# Fitting an antibody Fv to a charged helical surface

A binder at this site has to cover helices that mix acidic, basic and amide side chains with a few hydrophobic ones, bordered by loops bearing histidine and methionine. Burying polar groups strips away their water, a cost that new partners must repay.

The target is a polymerase beta nucleotidyltransferase domain-containing protein from Thiotrichales. Every structure and binding outcome here comes from prediction rather than measurement.

Target sequence: MMNTETILTQLKQFKQQYAQQYHLKSLGIFGSHARHQATSSSDIDIFFETDTPNLLTTARLQQELTELLHCRVDLIRLRPSMNPKLKAHIISEAIYV

Starting Fv: VH: EVQLVQSGAEVKKPGASVKVSCKASGYTFTSAIIHWVRQAPGQGLEWMGRIFFVDGGTNYAQKFQGRVTMTRDTSISTAYMELSRLRSDDTAVYYCARETLAYWGQGTLVTVSS VL: QSVLTQPPSVSEAPRQRVTISCSGSSSNIGSGAVHWYQQLPGKAPKLLIYYNNNRQAGVSDRFSGSKSGTSASLAISGLQSEDEADYYCAARVPGIYTWVFGGGTKLTVL

Predicted starting complex, target first:
């Protein structure tokens, strides 16, 4: 299982290479990996922001990140209209790359 | 527990094309990226390309650009690799693989002989 | 020539330790991660180590990996006859997405 530092390094490199392709305004982690509480069965919780939302692009992004991190990824788009409790939760734990 | 099952061995003449299939079972194929890697007899591994199952997008190794086409059929959880204008040095075992090249098919021998 | 350089062969006695090297460049190993594969005779490759030092599920703890700068190593301790195989290092090259492999190392257990 990759540790949080390795996950962040890989995501930072990914953002540098692919932000334009995936229209990434931001990218980061939250959840158990961001809290340093992940177990070997933990998914990696990832958030991103984009000014150009697109369902196929998001599905492709999820596949790419799952391969990159060799682990199941829970990918969520931060947006103004999302559940405010969920948004506040993500922001409170967020580690941006 | 995840199986990638490939089509059977093929014998081809130079100038022909070959299409190898790779069928996945045991998980939702729609979230997969399928890679193709070949290995000439007695030689090492050579990455050919990948396909995103969700939208059919591809990346091809430069060596194969223009000769390789990767496709998929979501209804039967199957990926395909087609290599055209075959030469004798295309004789190899062709593998499909997924998840950071973690899970591999059994391989498909393609023999190109004049 | 493979982009990643491995010795063509290594050999060692049973129960001993062997190290297989993999040399690359700043554009592959130096900027990313190394993965290691075992290929038994007549079989497809099997992932052993991913991201430098993580063992794949079901892989014995006799296998370990490390990376320093633009070089990486696979170490196998307690050598057994069933460890006889070809071993490949691999890396993903950023930018124009591609994977590169070492030329492979044949391990013989004497």
């Amino acid at each position: 299982m990759m540790n949080t530092e390795t996950i962040l390094t890989q995501l930072k490199q990914f953002k540098q290479q692919y932000a334009q392709q995936y229209h990434l305004k931001s990218l980061g982690i939250f959840g158990s990996h961001a809290r340093h509480q992940a177990t070997s069965s933990s998914d990696i919780d990832i958030f991103f922001e984009t000014d150009t939302p697109n369902l196929l692009t998001t599905a492709r992004l999820q596949q790419e990140l799952t391969e990159l991190l060799h682990c199941r990824v829970d990918l969520i788009r931060l947006r103004p209209s999302m559940n405010p409790k969920l948004k506040a939760h993500i922001i409170s734990e967020a580690i941006y790359v | 527990e995840v199986q990638l099952v490939q089509s059977g061995a093929e014998v081809k003449k130079p100038g022909a094309s070959v299409k190898v299939s790779c069928k996945a079972s045991g998980y939702t194929f729609t979230s997969a990226i399928i890679h193709w890697v070949r290995q000439a007899p007695g030689q090492g591994l050579e990455w050919m390309g990948r396909i995103f199952f969700v939208d059919g997008g591809t990346n091809y190794a430069q060596k194969f650009q223009g000769r390789v086409t990767m496709t998929r059929d979501t209804s039967i959880s199957t990926a395909y690799m087609e290599l055209s204008r075959l030469r004798s040095d295309d004789t190899a075992v062709y593998y499909c693989a997924r998840e950071t090249l973690a899970y591999w098919g059994q391989g498909t021998l393609v023999t190109v002989s004049s | 020539q493979s982009v990643l350089t491995q010795p063509p062969s290594v050999s060692e006695a049973p129960r001993q330790r062997v190290t297989i090297s993999c040399s690359g460049s700043s554009s592959n190993i130096g900027s990313g991660a190394v993965h290691w594969y075992q290929q038994l005779p007549g079989k497809a490759p099997k992932l052993l180590i991913y991201y430098n030092n993580n063992r794949q599920a079901g892989v014995s703890d006799r296998f370990s990996g490390s990376k320093s700068g633009t070089s990486a190593s696979l170490a196998i301790s307690g050598l057994q006859s069933e460890d006889e195989a070809d071993y490949y290092c691999a890396a993903r090259v950023p930018g124009i997405y591609t994977w590169v492999f070492g030329g492979g190392t044949k391990l013989t257990v004497l």

Numbering is sequential along each chain. Binder residues carry a VH or VL prefix, and unprefixed residues belong to the target. At the start, VH lies along the helix from Arg60 to Glu67, while VL reaches the target's N-terminal region, Leu68 and His70. Each trial modifies the template, the best design so far.

## Trial 1: VH T100L

VH Thr100, in CDR-H3, hydrogen-bonds to the backbone of Glu67. The T100L variant is predicted to bind more strongly than the starting design and becomes the template.

VH Leu100 bonds to Glu67 through its own backbone and rests against His70, which VH Tyr103 and VL Gln56 now also pack against. The larger nonpolar side chain probably helps enclose the imidazole ring.

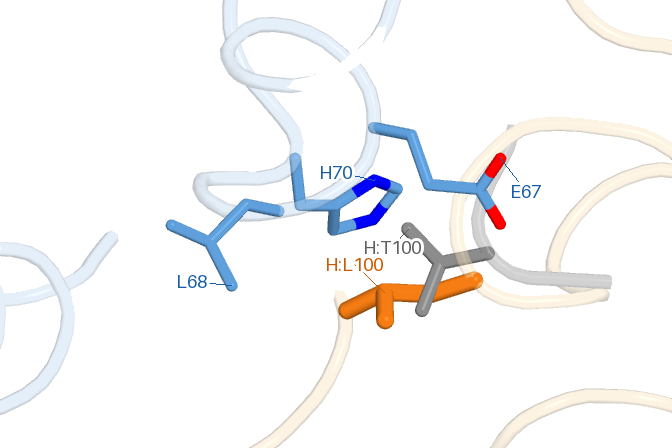
VH T100L, with the old side chain gray, the new one orange, and target Glu67, Leu68 and His70 blue. In every panel, a dashed line is a polar contact in that particular model; the text goes by what most predictions agree on, which may be fewer bonds.

## Trial 2: VH V54T, G57R; VL Y51M, P94Y

In CDR-H2, VH Val54 contacts Arg60 and Gln63, and VH Gly57 grazes Arg60. VL Tyr51 lies against Met2, Gln10 and Leu68, while VL Pro94 brushes Gln17. Following these mutations, predicted binding is greatly reduced, and the template stays.

The variant cannot be placed reliably, so its contacts offer no explanation. Losing the tyrosine ring and putting a positive charge near Arg60 are both plausible causes.

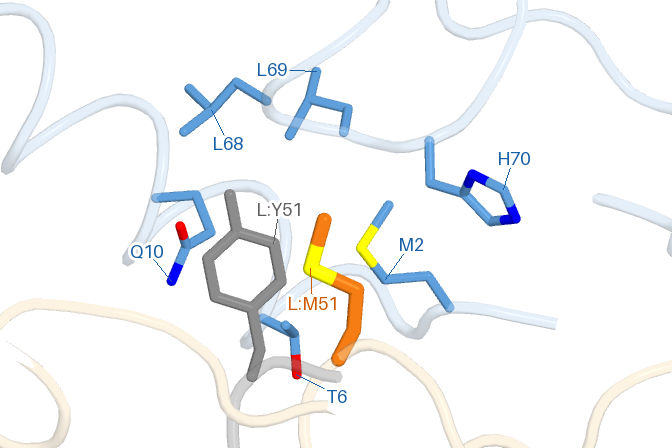
VL Y51M near target Met2, Gln10 and Leu68.

## Trial 3: VH T30S, F52W, D55F, G57P

VH Phe52 rests on Arg60 and Glu64, and VH Asp55 touches Leu56 and forms a salt bridge with Arg60. VH Thr30 and VH Gly57 only skim Gln63 and Arg60, respectively. The combination appears to impair modelled binding severely and is dropped.

No dependable binding geometry emerges. Two bulkier rings and a proline may crowd or distort CDR-H2.

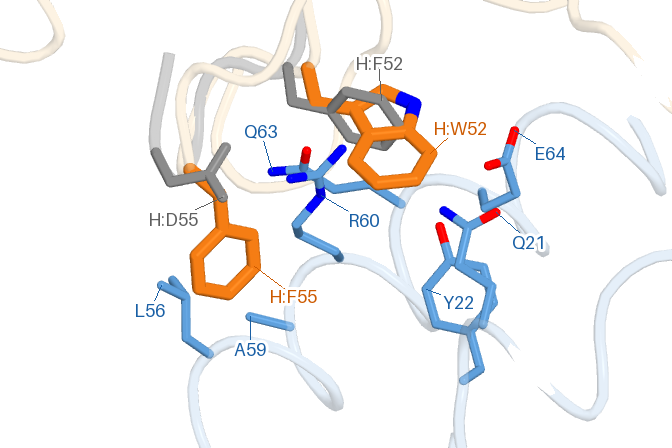
VH F52W and D55F, laid onto the template's pose, near target Leu56, Arg60 and Glu64.

## Trial 4: VL Y50K

The framework residue VL Tyr50 lies against Met2 and His70. The Y50K variant is predicted to bind less strongly than the template and is set aside.

VL Lys50 reaches His70 but not Met2, and VH Tyr103 and VL Gln56 lose their packing against His70. A flat ring seems to support this cluster better than a flexible, charged chain.

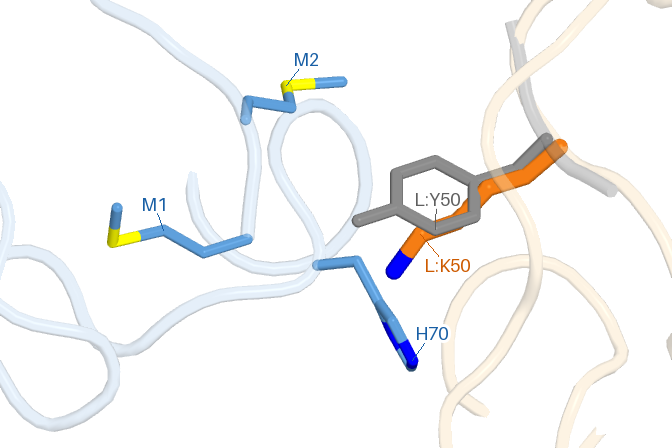
VL Y50K beside target Met1, Met2 and His70.

## Trial 5: VH R50H; VL Q56A, G95Y

VH Arg50 forms a salt bridge with Glu64, VL Gln56 hydrogen-bonds to His70, and VL Gly95 lightly contacts Gln17 and Tyr18. After these mutations, computed binding falls sharply, so none is kept.

The pose is too uncertain to interpret. Histidine is short and mostly neutral, alanine has no polar side chain, and tyrosine needs far more room than glycine, so any of them could contribute.

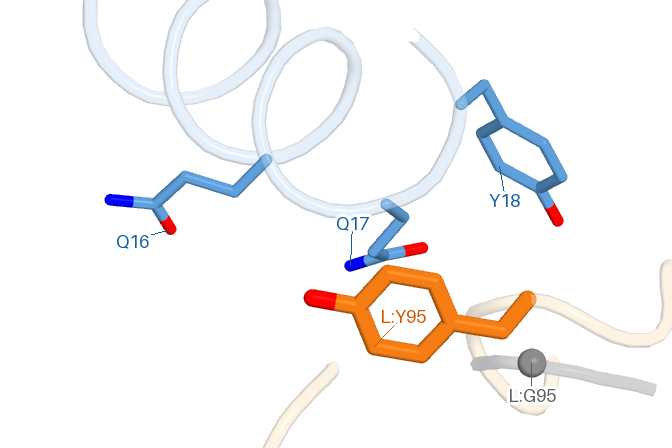
VL G95Y, laid onto the template's pose, near target Gln16, Gln17 and Tyr18.

## Trial 6: VH V54E

VH Val54 sits against Arg60 and Gln63. V54E appears to weaken predicted binding and is not carried forward.

VH Glu54 hydrogen-bonds to Gln63 but makes no salt bridge with Arg60, and the valine's packing is gone. The new bond probably does not repay that loss and the desolvation of a carboxylate.

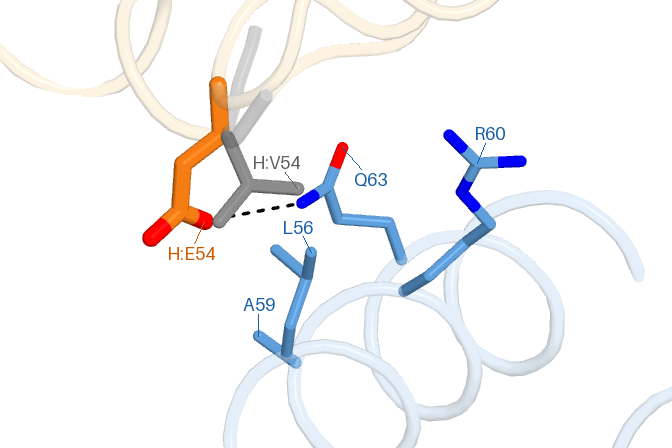
VH V54E near target Arg60 and Gln63.

## Trial 7: VL Y97F

In the template, VL Tyr97 of CDR-L3 makes only glancing contact with Tyr18, Glu64 and Glu67. The Y97F variant is predicted to bind about as strongly as the template, which is retained.

VL Phe97 settles against Tyr18, while VL Arg92 loses its hydrogen bond to that residue. The hydroxyl seems dispensable, consistent with its bond to Glu67 having disappeared in trial 1.

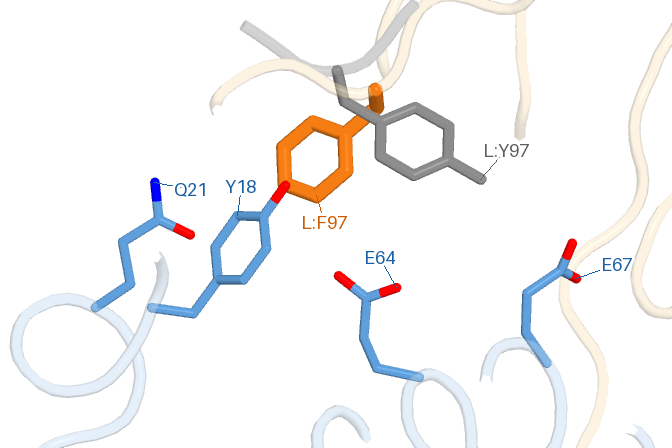
VL Y97F among target Tyr18, Gln21, Glu64 and Glu67.

## Trial 8: VL Y51Q

VL Tyr51, in CDR-L2, covers Met2, Gln10 and Leu68 and hydrogen-bonds to the Leu68 backbone. Following Y51Q, predicted binding is reduced, and the tyrosine stays.

VL Gln51 keeps the backbone bond and adds one to Gln10, but no longer packs against Leu68. Hydrophobic coverage here is likely worth more than extra hydrogen bonding.

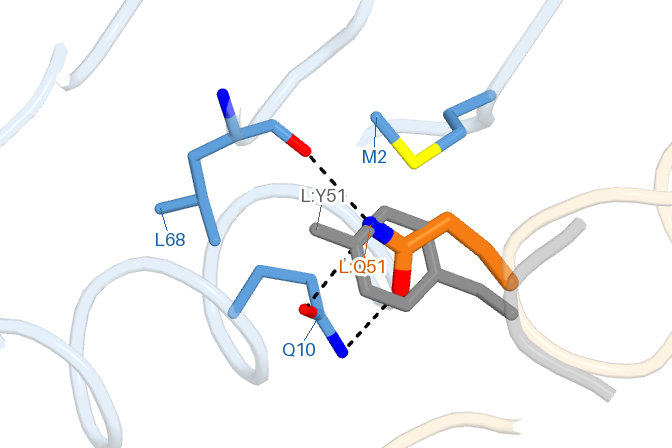
VL Y51Q with target Met2, Gln10 and Leu68.

## Trial 9: VH T30A, R50K, F53L

VH Thr30 and VH Phe53 graze Gln63, and VH Arg50 pairs with Glu64. Together the mutations appear to impair computed binding greatly, and they are discarded.

VH Lys50 preserves the salt bridge, and the VH Ala30 backbone bonds to Gln63, though packing around His70 thins. These contacts do not account for so large a drop. Arginine's reach and shape may matter, but that change is not isolated.

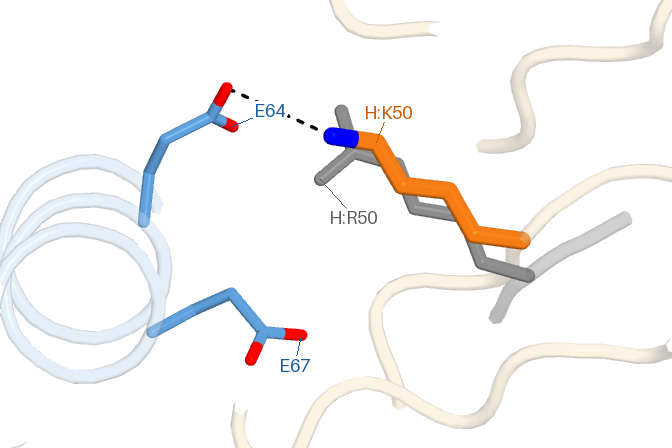
VH R50K near target Glu64 and Glu67.

## Trial 10: VH G57F, E99R; VL I96T

VH Gly57 just reaches Arg60, VH Glu99 in CDR-H3 lies against His70, and VL Ile96 has no consistent partner. The variant is predicted to bind more strongly than the template and replaces it.

VH Phe57 takes over packing against Arg60 from VH Val54 and VH Asp55, and VH Arg99 spans His70 and Cys71. The backbones of VL Thr96 and VL Gly95 bond to Tyr18, and VL Arg92 gains a salt bridge with Glu64. The benefit could come from any of these patches.

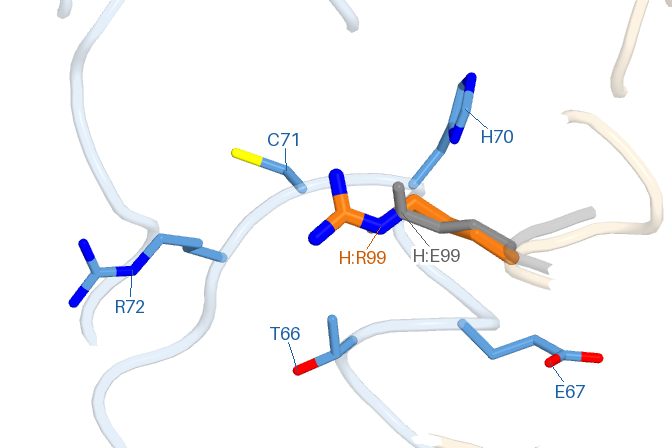
VH E99R near target His70, Cys71 and Arg72.

## Trial 11: VH S31N; VL S31R, Q56P, R92Y

VH Ser31 skims Gln62 and Gln63, and VL Ser31 skims Gln17. VL Gln56 bonds to His70, while VL Arg92 links Tyr18 and Glu64. With these mutations, modelled binding is much reduced, and the template stands.

The pose shifts. VH Asn31, VL Arg31 and VL Tyr92 bond to Gln63, Gln20 and Gln21, respectively, but VL Pro56 leaves His70 and VH His35 loses Glu67. The new bonds probably cannot offset these losses and the missing VL salt bridge to Glu64.

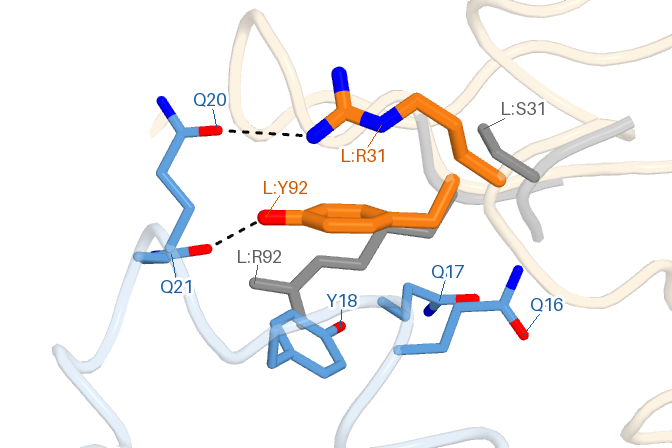
VL R92Y and S31R, with the old binder laid onto the new pose, near target Gln17, Tyr18, Gln20 and Gln21.

## Trial 12: VL Q56E

VL Gln56, in CDR-L2, hydrogen-bonds to His70. Q56E appears to have essentially no effect on predicted binding, so the template keeps glutamine.

VL Glu56 retains the bond and packs against the ring. The two side chains are similar in length and both accept hydrogen bonds, which may explain the tolerance.

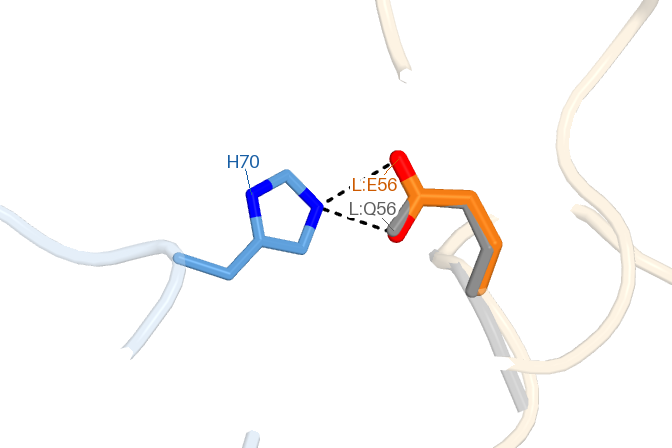
VL Q56E beside target His70.

## Trial 13: VH T30S, S31N, D55G; VL A33D

VH Thr30 and VL Ala33 lack stable contacts, and VH Ser31 brushes Gln62 and Gln63. VH Asp55 touches Leu56 and pairs with Arg60. The variant is predicted to bind more strongly than the template, and all four mutations carry forward.

VL Asp33, in CDR-L1, hydrogen-bonds to Gln10. VH Ser30 and VH Asn31 stay peripheral, and VH Gly55 gives up the salt bridge, while VH Ile33 and VH Phe52 gain packing against Glu64. The bond to Gln10 or a closer fit along the helix may outweigh the lost ion pair.

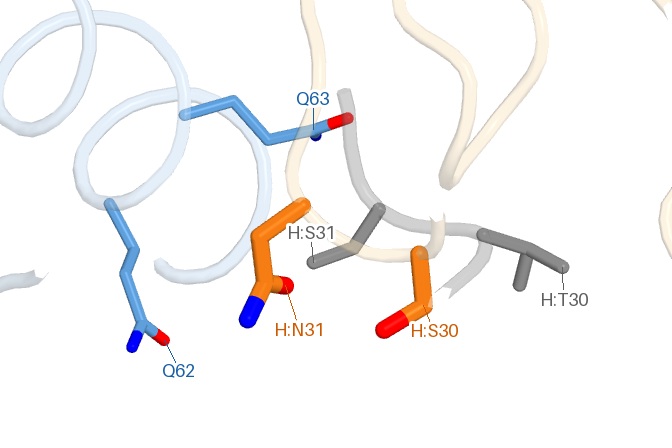
VH S31N and T30S near target Gln62 and Gln63.

## Trial 14: VH F57Y, R99V, Y103H; VL G95D

VH Phe57 covers Arg60, VH Arg99 contacts His70 and Cys71, and VH Tyr103 flanks His70. The VL Gly95 backbone bonds to Gln17 and Tyr18. Following these mutations, predicted binding drops steeply, and the set is rejected.

VH Tyr57 still covers Arg60, but VH Val99 misses Cys71, and VH His103 and VL Asp95 disengage. Thinner packing at the His70 loop and rearranged CDR-L3 backbone bonds are both possible causes.

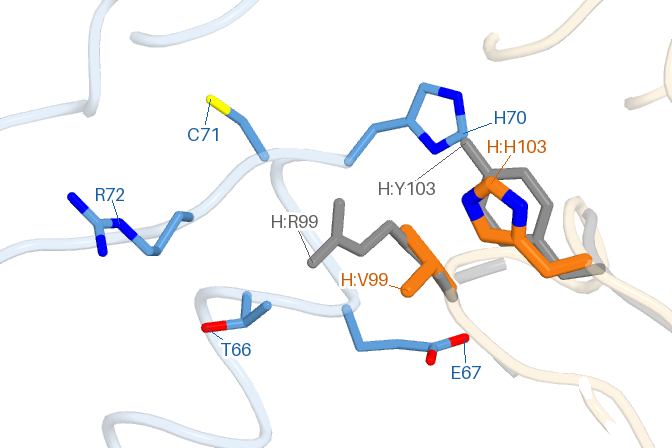
VH R99V and Y103H near target His70 and Cys71.

## Trial 15: VH L100I; VL D33S, Y51L, N54G

VH Leu100 rests on Glu67 and His70, and VL Asp33 bonds to Gln10. VL Tyr51 spans Met2, Gln10 and Leu68, and VL Asn54 grazes Thr6. The combination appears to impair modelled binding severely, leaving the template unchanged.

VH Ile100 and VL Ser33 keep the same partners, and VL Gly54 has none. VL Leu51 holds only Met2. Losing the tyrosine is a likely contributor, given trial 8, though the other mutations may share the cost.

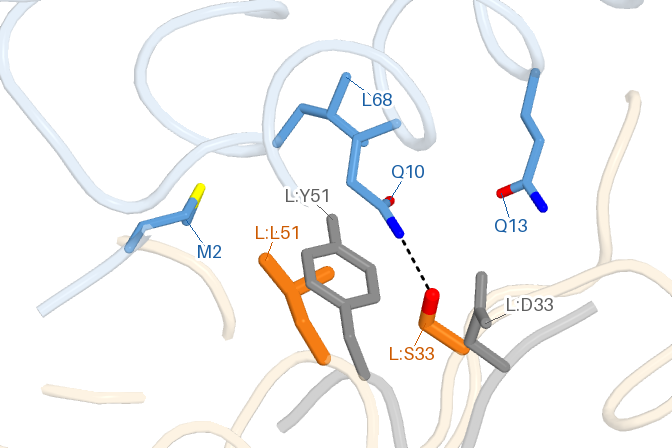
VL Y51L and D33S near target Met2, Gln10, Gln13 and Leu68.

## The resulting design

The best design comes from trial 13 and is predicted to bind far more strongly than the start, with a confidently modelled interface. It carries VH T30S, S31N, D55G, G57F, E99R and T100L, plus VL A33D and I96T.

Final Fv: VH: EVQLVQSGAEVKKPGASVKVSCKASGYTFSNAIIHWVRQAPGQGLEWMGRIFFVGGFTNYAQKFQGRVTMTRDTSISTAYMELSRLRSDDTAVYYCARRLLAYWGQGTLVTVSS VL: QSVLTQPPSVSEAPRQRVTISCSGSSSNIGSGDVHWYQQLPGKAPKLLIYYNNNRQAGVSDRFSGSKSGTSASLAISGLQSEDEADYYCAARVPGTYTWVFGGGTKLTVL

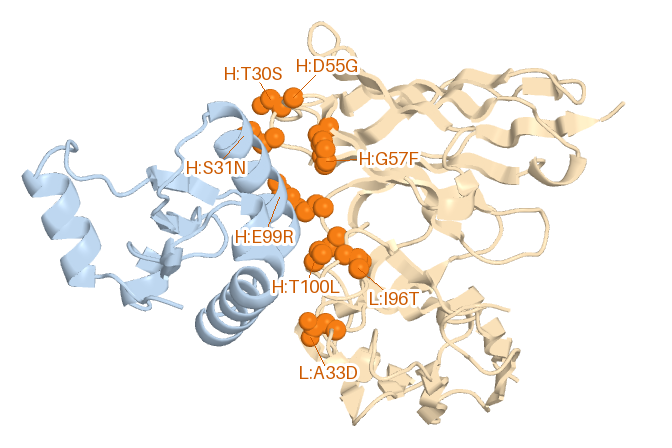
The final complex, with the target pale blue, the binder pale orange and the side chains that differ from the start as orange spheres.

## What this target wants from a binder

The predictions favor enclosing His70, with leucine at VH 100, tyrosines at VL 50 and VH 103, and glutamine or glutamate at VL 56. They also favor tyrosine at VL 51, which combines broad packing with a bond to the Leu68 backbone. Single mutations support the choices at VH 100 and at VL 50, 51 and 56.

Along the charged helix, the favored design meets Glu64 with VH Arg50 and VL Arg92, Glu67 with VH His35, Gln63 with VH Val54, and Arg60 with the rings of VH Phe52 and VH Phe57. At the edges, the long VH Arg99 reaches Cys71, VL Asp33 bonds to Gln10, and the backbone at VL 95 and 96 engages Tyr18. Most of these preferences rest on grouped mutations or contacts alone, so they are less certain.

The predictions argue against trading packing for polar or charged groups at VL 50, VL 51 and VH 54, even when a hydrogen bond is gained. They also disfavor every combination that replaces an arginine paired with Glu64, whereas the salt bridge to Arg60 can be given up.